Nanobody mutations against the potassium binding protein Kbp

The starting design was a nanobody (VHH) of 113 residues, set against the potassium binding protein Kbp from Chloroflexota, with its three CDR loops and part of its framework facing the target. All structures and binding outcomes described here came from computational prediction, and none was measured.

Target sequence, possibly a single domain of the protein: MLVQRITGDPDTVRATLDDLVEANLRFLADSEPPAPEPQLYTVQSGDSLSRIALQVYGQASLWTIIFEANRDVLSDPSLIRPGQVLVIPPKPA

Starting nanobody sequence: DVQLQASGGGSVQAGGSLRLSCVASQNIRRFYYMGWYRQVPGSQRERVALIVSSETQYAGSVEGRFTISRDNAKNSIYLQMNNLKPEDSAVYYCRAADYKGYWGQGTQVTVSS

Modelled complex:
Amino acid sequence: MLVQRITGDPDTVRATLDDLVEANLRFLADSEPPAPEPQLYTVQSGDSLSRIALQVYGQASLWTIIFEANRDVLSDPSLIRPGQVLVIPPKPA
Amino acid sequence: DVQLQASGGGSVQAGGSLRLSCVASQNIRRFYYMGWYRQVPGSQRERVALIVSSETQYAGSVEGRFTISRDNAKNSIYLQMNNLKPEDSAVYYCRAADYKGYWGQGTQVTVSS
């Protein structure tokens, strides 16, 4: 079973997550977009790559994944600007 | 082992149109994104258009004039360039990326006034 594999719908999250996990899945589905596909993100005021990584992956330390995917427009991971559009790769397995 | 072949460049007068093509040697569904970039000698490459899943993004200078599209069956992306201006003159490159980035050879676009 597992987690992201419940039915041919990759955006649906679920399954033998009994116990208290079921309630967490509802909150996650409400507050966070599905993460398994690449997406576009527009940088907001006050963002950093680590803050964005925390928001989109749940782990600030994964900021390097975002940096490496955007080396076409980023030479310095600290130099992002509001309005800049970044590619968010799928969260690594 | 990923090869990208860009084509369709050429010379046109201002106001004209061109359509660029980029054919990949691999199934393009594997990539997180593909896109078009351009470079004038002595400058950095500029991101012109991206296609990510079903979303597109354009540089402000080309929005409304250029359209990126993808044909998975032909392992290709395209850039339809309308109402071309002399400042659009550049070498255009296609890029595909998964956890690495891959670049095609450029195709020259020259727009004369």

Residues are numbered sequentially along each chain, without an antibody numbering scheme. In CDR1 of the starting binder, Y32 lay against the target's P38, P89 and P90, while Y33 rested on target V87 and hydrogen bonded to the backbone of target A69. In CDR2, V52 covered the target's P38, Q39 and L40, and S53 hydrogen bonded to the backbone of P38. Further along, the binder's E55 leaned on target L40 and its Q57 on target V85.

The target's D72, in a loop, was met by a hydrogen bond from framework Y37, a salt bridge from framework R47 and contact from R95 of CDR3. R47 also touched target V73 and hydrogen bonded to the backbone of target V85. Each round made a mutation in the reference, meaning the best design so far, and was judged against it.

Round 1. The S54->N variant brought no predicted gain and no loss. Neither serine nor asparagine at this CDR2 position kept up a contact with the target, so exchanging one small polar side chain for another probably left the interface unaffected. The starting design remained the reference.

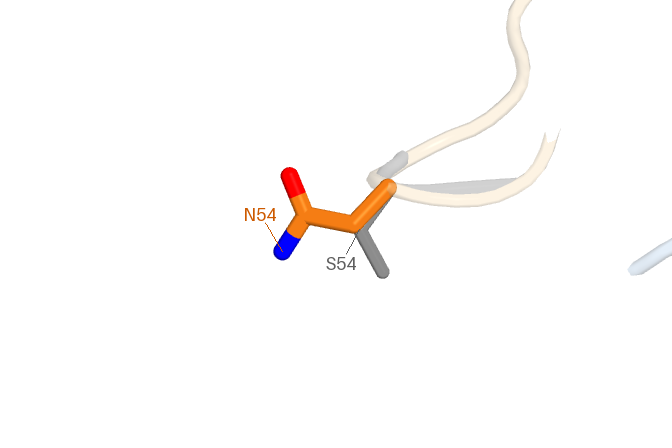
S54->N, with the old side chain in gray and the new one in orange; target residues, blue in these close-ups, are too distant to be drawn here. Dashes in these pictures mark polar contacts in a single prediction; only those that persist from model to model count as bonds in the text.

Round 2. Computationally, the binder carrying L50->A bound far less favorably than the reference. L50, in CDR2, had only grazed the target's L40 and V87, yet with alanine there the binder could not be placed on the target with any certainty. Such light contact hardly explains so large a loss. The leucine may have supported neighboring binder residues or kept water away from this hydrophobic patch. L50 was retained.

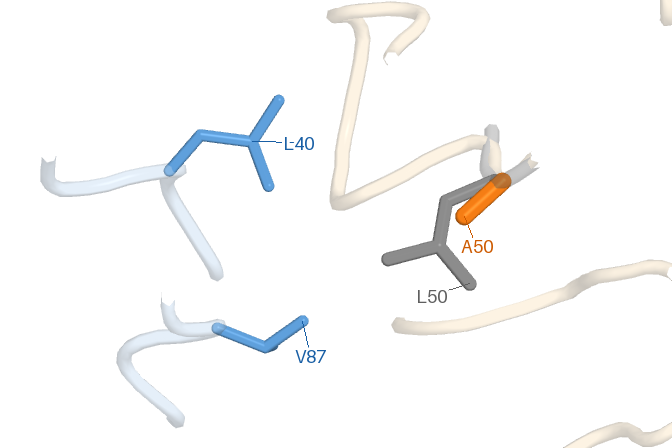
L50->A beside target L40 and V87, with the variant laid onto the earlier design's pose.

Round 3. With S53->F, the binder was predicted to bind the target worse. The CDR2 serine had hydrogen bonded to the backbone of target P38, and the phenylalanine variant yielded no reliable binding position. A rigid, bulky ring with no polar group may have been hard to accommodate beside this target loop. The mutation was set aside.

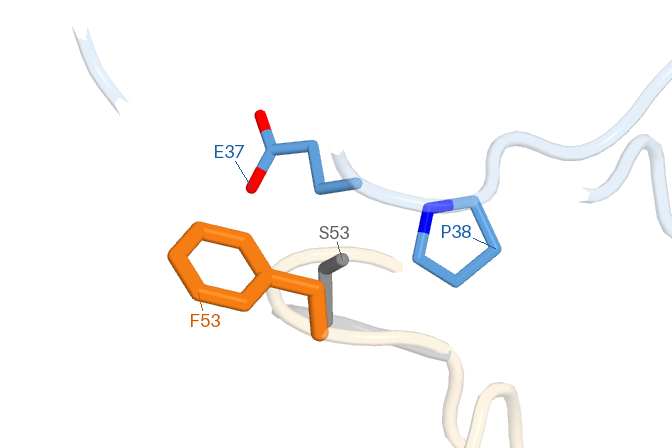
S53->F next to target E37 and P38.

Round 4. A97->Y was a probable improvement in modelled binding. The alanine in CDR3 had made no lasting contact with the target. Tyrosine reached the helical target residues E68 and A69, lay against both and hydrogen bonded to their backbone, and the binder shifted its pose. The ring offered a broad surface and the hydroxyl a partner for backbone groups, which plausibly gave CDR3 a new anchor. This variant became the reference.

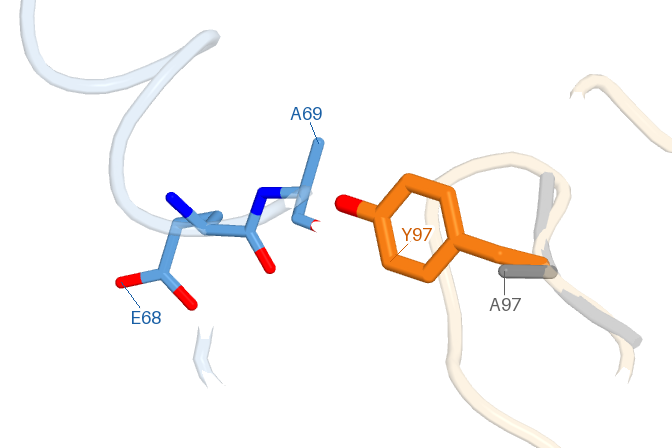
A97->Y at target E68 and A69.

Round 5. After Y97->W, the complex was predicted to hold about as well as before. Tryptophan still lay against target E68 and A69 and kept the hydrogen bond to the E68 backbone. It lost the bond to A69 but extended to target P89. Elsewhere, the binder's Y32 came away from P89 and its V52 from target Q39. The gains and losses seemed to cancel, suggesting that either large aromatic with a hydrogen bond donor could serve here. Y97 stayed.

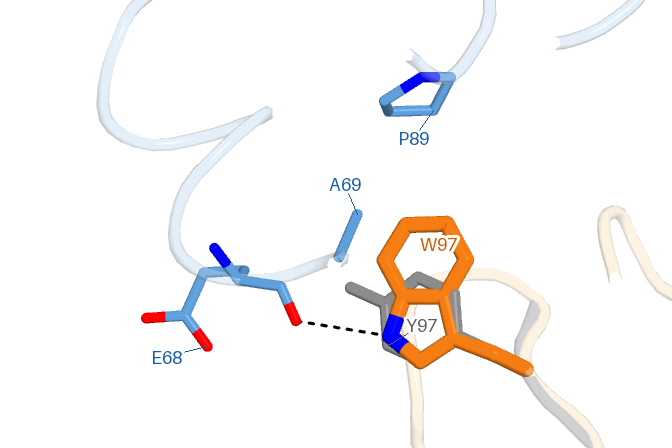
Y97->W with target E68, A69 and P89, the old binder laid onto the new pose.

Round 6. The Y97->I variant was dropped, as its predicted binding was far worse. In place of the tyrosine's ring contact and backbone hydrogen bonds at target E68 and A69, the prediction gave no trustworthy arrangement of the complex. Isoleucine is shorter, branches close to the backbone and has no side-chain donor. Hydrophobicity alone was apparently not what this site needed.

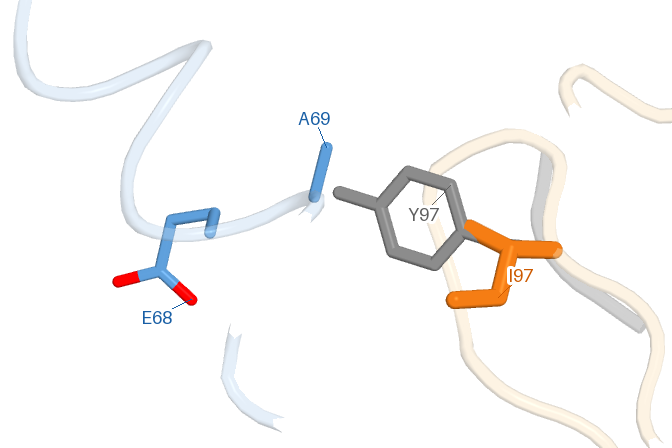
Y97->I near target E68 and A69.

Round 7. In the computed complex, the binder carrying Q57->W bound more favorably than the reference. Both glutamine and tryptophan at this CDR2 position rested on V85, in a target strand, but the broad indole ring was probably a better cover for a hydrophobic valine than a polar amide was. The binder's E55 also gained contact with target L40 and a hydrogen bond to its backbone, so some of the benefit may have come from the way CDR2 settled. The design with A97->Y + Q57->W became the reference.

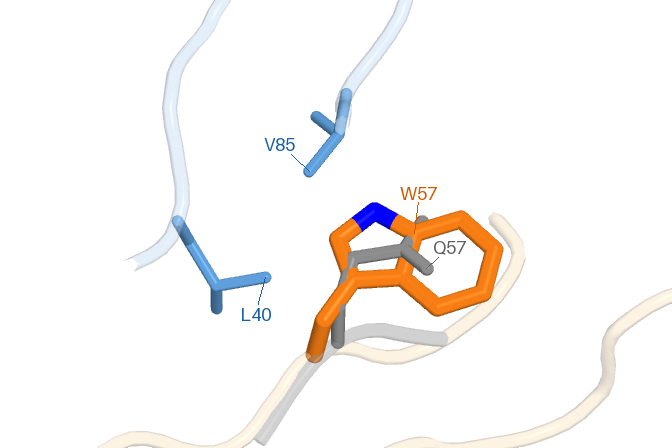
Q57->W with target L40 and V85.

Round 8. With R95->L, the binder was expected to bind the target worse. In the reference, this CDR3 arginine only brushed target D72, and leucine had no persistent contact with the target. Even a loosely placed positive charge can favor a nearby aspartate, so losing that attraction was a plausible cause. R95 was kept.

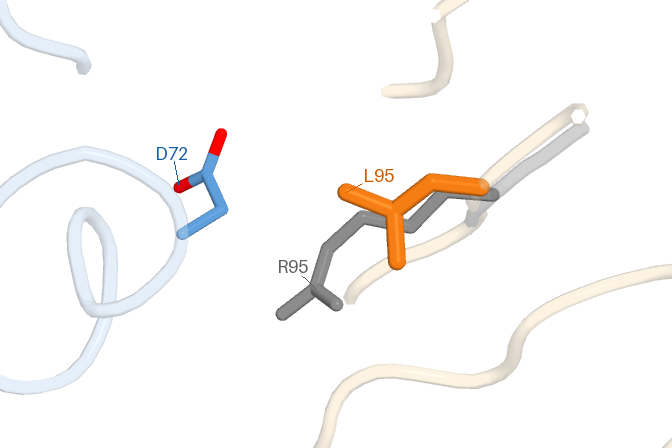
R95->L near target D72.

Round 9. S53->K was a probable wash for predicted binding. In the current reference, the serine touched and hydrogen bonded to target E37, in addition to its bond to the P38 backbone. Lysine gave up these interactions and lay against P38 instead, while the binder's V52 lost contact with target V87. The serine's hydrogen bonds thus appeared dispensable, and a flexible, charged side chain may have fitted where the stiff phenylalanine had not, although that was tested in an earlier design. The reference was unchanged.

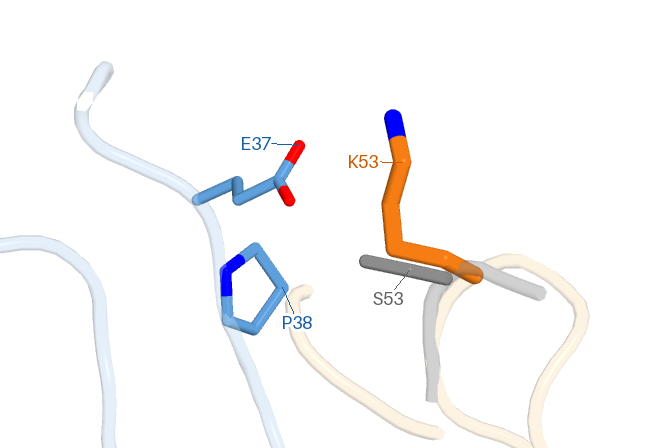
S53->K beside target E37 and P38.

Round 10. Owing to Y97->S, the modelled complex weakened. Serine made none of the tyrosine's contacts with target E68 and A69, and the binder's S53 also lost its hydrogen bond to the backbone of target P38. Serine has a hydroxyl too, but presumably could not carry it far enough to reach the helix. Together with the alanine, isoleucine and tryptophan results, this pointed to a need for both reach and a flat ring. Y97 remained.

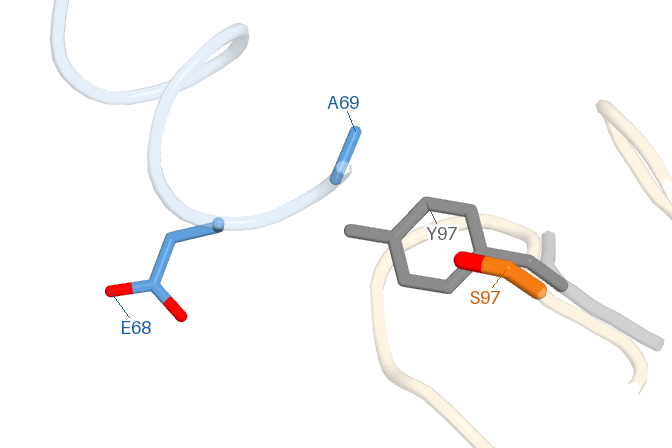
Y97->S near target E68 and A69.

Round 11. The V52->Q variant was discarded, with far worse predicted binding. In the reference, this CDR2 valine sat among the target's P38, Q39, L40 and V87. With glutamine, no dependable binding mode emerged. A longer side chain ending in an amide was probably a poor match for a snug, largely nonpolar site, where its polar atoms could have lacked partners.

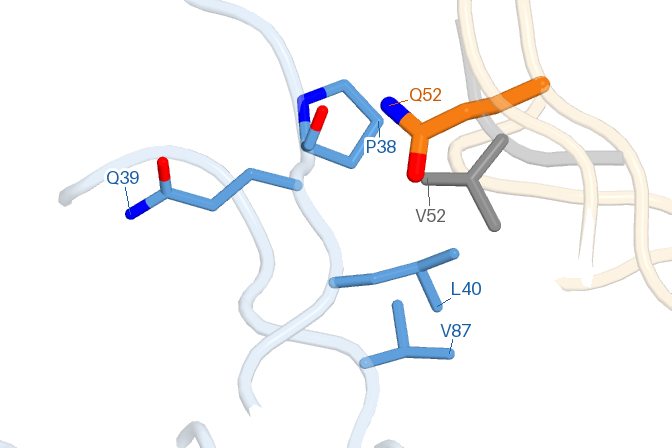
V52->Q among target P38, Q39, L40 and V87, with the variant laid onto the earlier design's pose.

Round 12. By computation, the binder carrying V52->A bound far less favorably than the reference. Of the patch that valine had covered, alanine kept only a glancing contact with target P38. The hydrogen bonds from binder Y33 to the backbone of target A69 and from binder S53 to that of target P38 disappeared as well. Since both a smaller residue and a longer polar one fared badly, valine seemed to supply a close hydrophobic fit that also held neighboring contacts in place. V52 was retained.

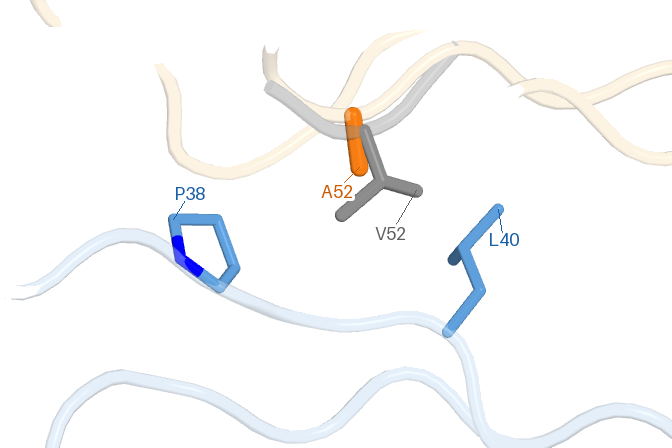
V52->A with target P38 and L40, the old binder laid onto the new pose.

Round 13. With Y33->L, the binder was predicted to bind the target far worse. This CDR1 tyrosine had rested on target V87 while hydrogen bonding to target D72 and the backbone of target A69. Leucine preserved only the V87 contact, and the binder's S53 lost its bond to the P38 backbone. New interactions appeared, between binder Y32 and target V87, between binder W57 and target L40, and in a salt bridge from binder R95 to D72, but they did not compensate. The tyrosine's ability to join a hydrophobic strand residue to nearby polar groups was likely what mattered. Y33 stayed.

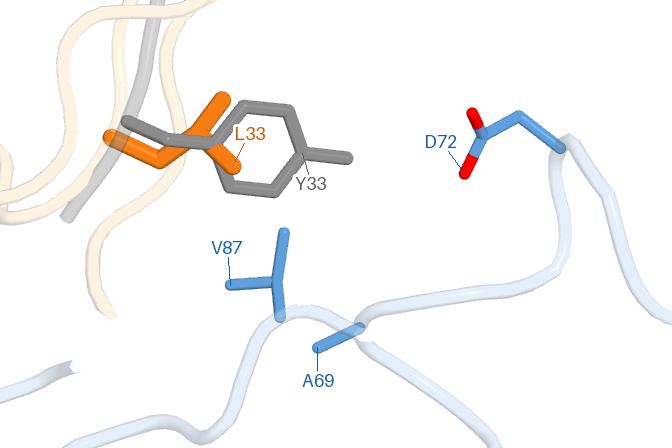
Y33->L with target A69, D72 and V87.

Round 14. W57->D was a probable impairment of modelled binding. Aspartate still touched target V85, but the binder's R47 lost a hydrogen bond that it made to target N70 in the reference. A small charged group is a poor cover for valine, and it may also have disturbed the arginine. As in the comparison with glutamine, the large nonpolar surface of tryptophan appeared to suit this spot better. W57 was kept.

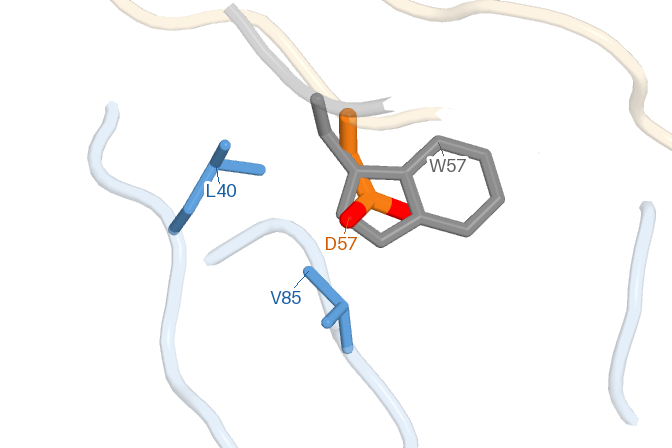
W57->D with target L40 and V85.

Round 15. Following Y99->F, the complex was computed to be about as strong as before. The CDR3 tyrosine had lain against target P89 and hydrogen bonded to the backbone of target P90. Phenylalanine, which lacks the hydroxyl, kept the P89 contact and lost the bond, suggesting that the bond contributed little. The reference did not change.

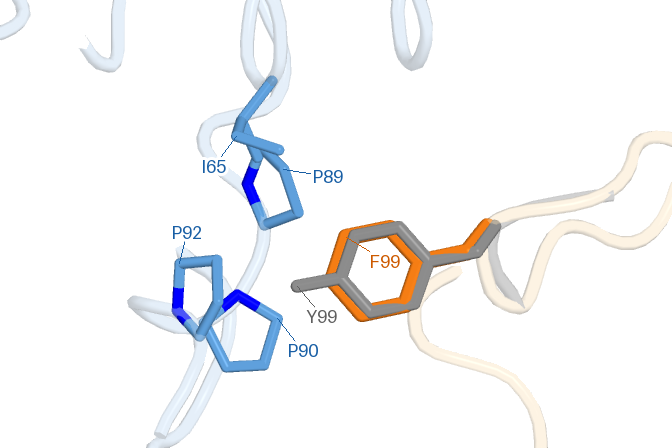
Y99->F near target I65, P89, P90 and P92.

Round 16. The S53->R variant showed neither gain nor loss in predicted binding. Arginine lay along target E37 and P38 without the serine's hydrogen bonds, and it formed no salt bridge with the glutamate. The binder's W103 picked up contact with target D72, while its V52 lost contact with target V87. As with lysine, a long, flexible, positive side chain was tolerated but offered no evident advantage. S53 remained.

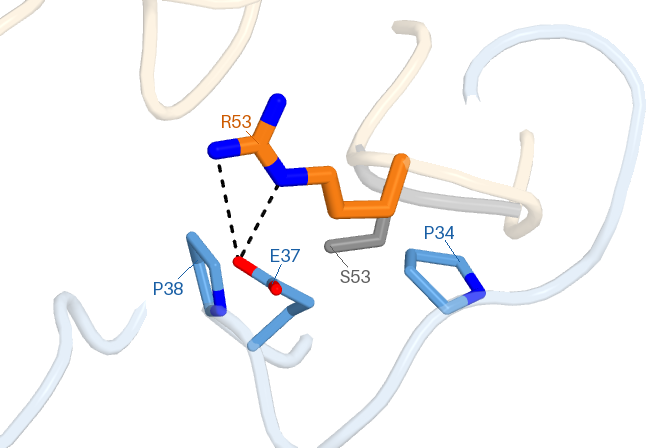
S53->R with target P34, E37 and P38, the old binder laid onto the new pose.

Round 17. In the prediction, the binder carrying E55->S bound comparably to the reference. The CDR2 glutamate had leaned on target L40 and hydrogen bonded to its backbone, whereas serine only skimmed that residue. The bond from binder S53 to the backbone of target P38 was also lost. These interactions therefore seemed to be minor, which made the E55 contacts a less likely explanation for the gain in round 7. E55 was left in place.

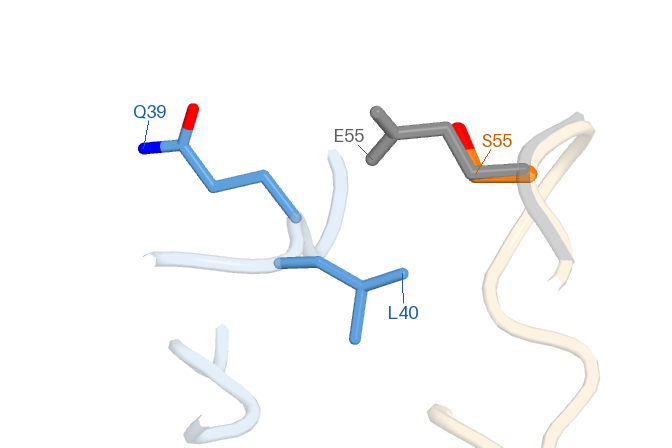
E55->S beside target Q39 and L40.

Round 18. With T56->E, the binder was expected to bind the target about equally well. Threonine and glutamate at this CDR2 position each made only marginal contact with target L40. The added length and negative charge probably lay too far outside the interface to matter. The mutation was not carried forward.

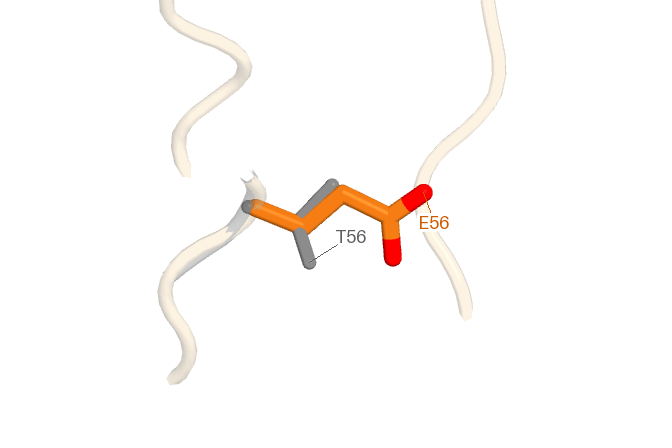
T56->E, with no target residue close enough to be drawn.

Round 19. Y99->G was a probable improvement in computed binding. Glycine gave up both the tyrosine's contact with target P89 and its hydrogen bond to the backbone of target P90, and formed no lasting contact of its own. The contacts do not explain the gain. Since phenylalanine had made no difference, removing the ring may have relieved crowding, or glycine's flexibility may have let CDR3 present Y97 more easily. This variant became the reference.

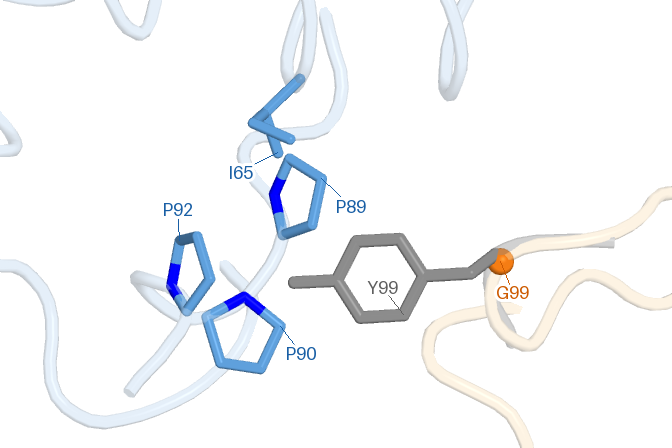
Y99->G near target I65, P89, P90 and P92.

The best design overall carried A97->Y + Q57->W + Y99->G. It was predicted to bind far better than the starting design, and its interface was modelled with confidence.

Final nanobody sequence: DVQLQASGGGSVQAGGSLRLSCVASQNIRRFYYMGWYRQVPGSQRERVALIVSSETWYAGSVEGRFTISRDNAKNSIYLQMNNLKPEDSAVYYCRAYDGKGYWGQGTQVTVSS

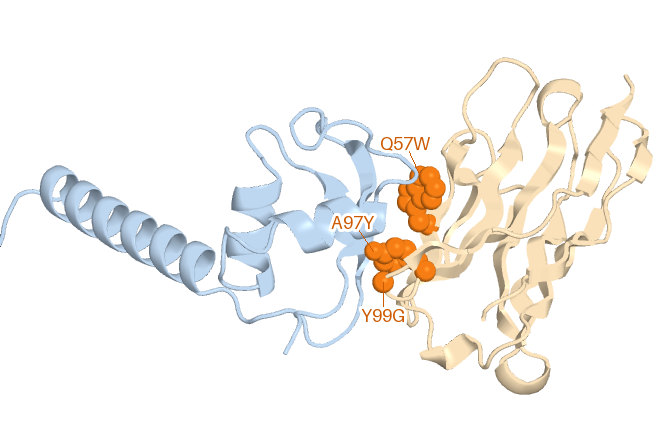
The whole final complex, with the target in pale blue, the binder in pale orange and the side chains that differ from the start as orange spheres.

Taken together, the predictions favored close nonpolar cover of the target's strand residues L40, V85 and V87, combined with hydrogen bonds to the neighboring helix and to D72. On the binder, that meant a compact hydrophobic valine at 52, leucine retained at 50 and a broad tryptophan at 57. It also meant tyrosine at 33, linking target V87 to A69 and D72, and a large aromatic with a hydrogen bond donor, tyrosine or tryptophan, at 97 against target E68 and A69. Arginine was preferred to leucine at 95, near D72. The binder's Y32 on the target prolines, and its Y37 and R47 at D72, were part of both the starting and final interfaces, but were never mutated, so their importance was not tested.

The predictions disfavored alanine at binder positions 50 and 52, glutamine at 52, leucine at 33, aspartate at 57, and small or branched aliphatic residues at 97. Position 53 accepted serine or a flexible basic residue, while phenylalanine did worse, and positions 54 to 56 were indifferent to the substitutions tried. At 99, glycine was favored over an aromatic ring, even though the ring touched the target and glycine did not.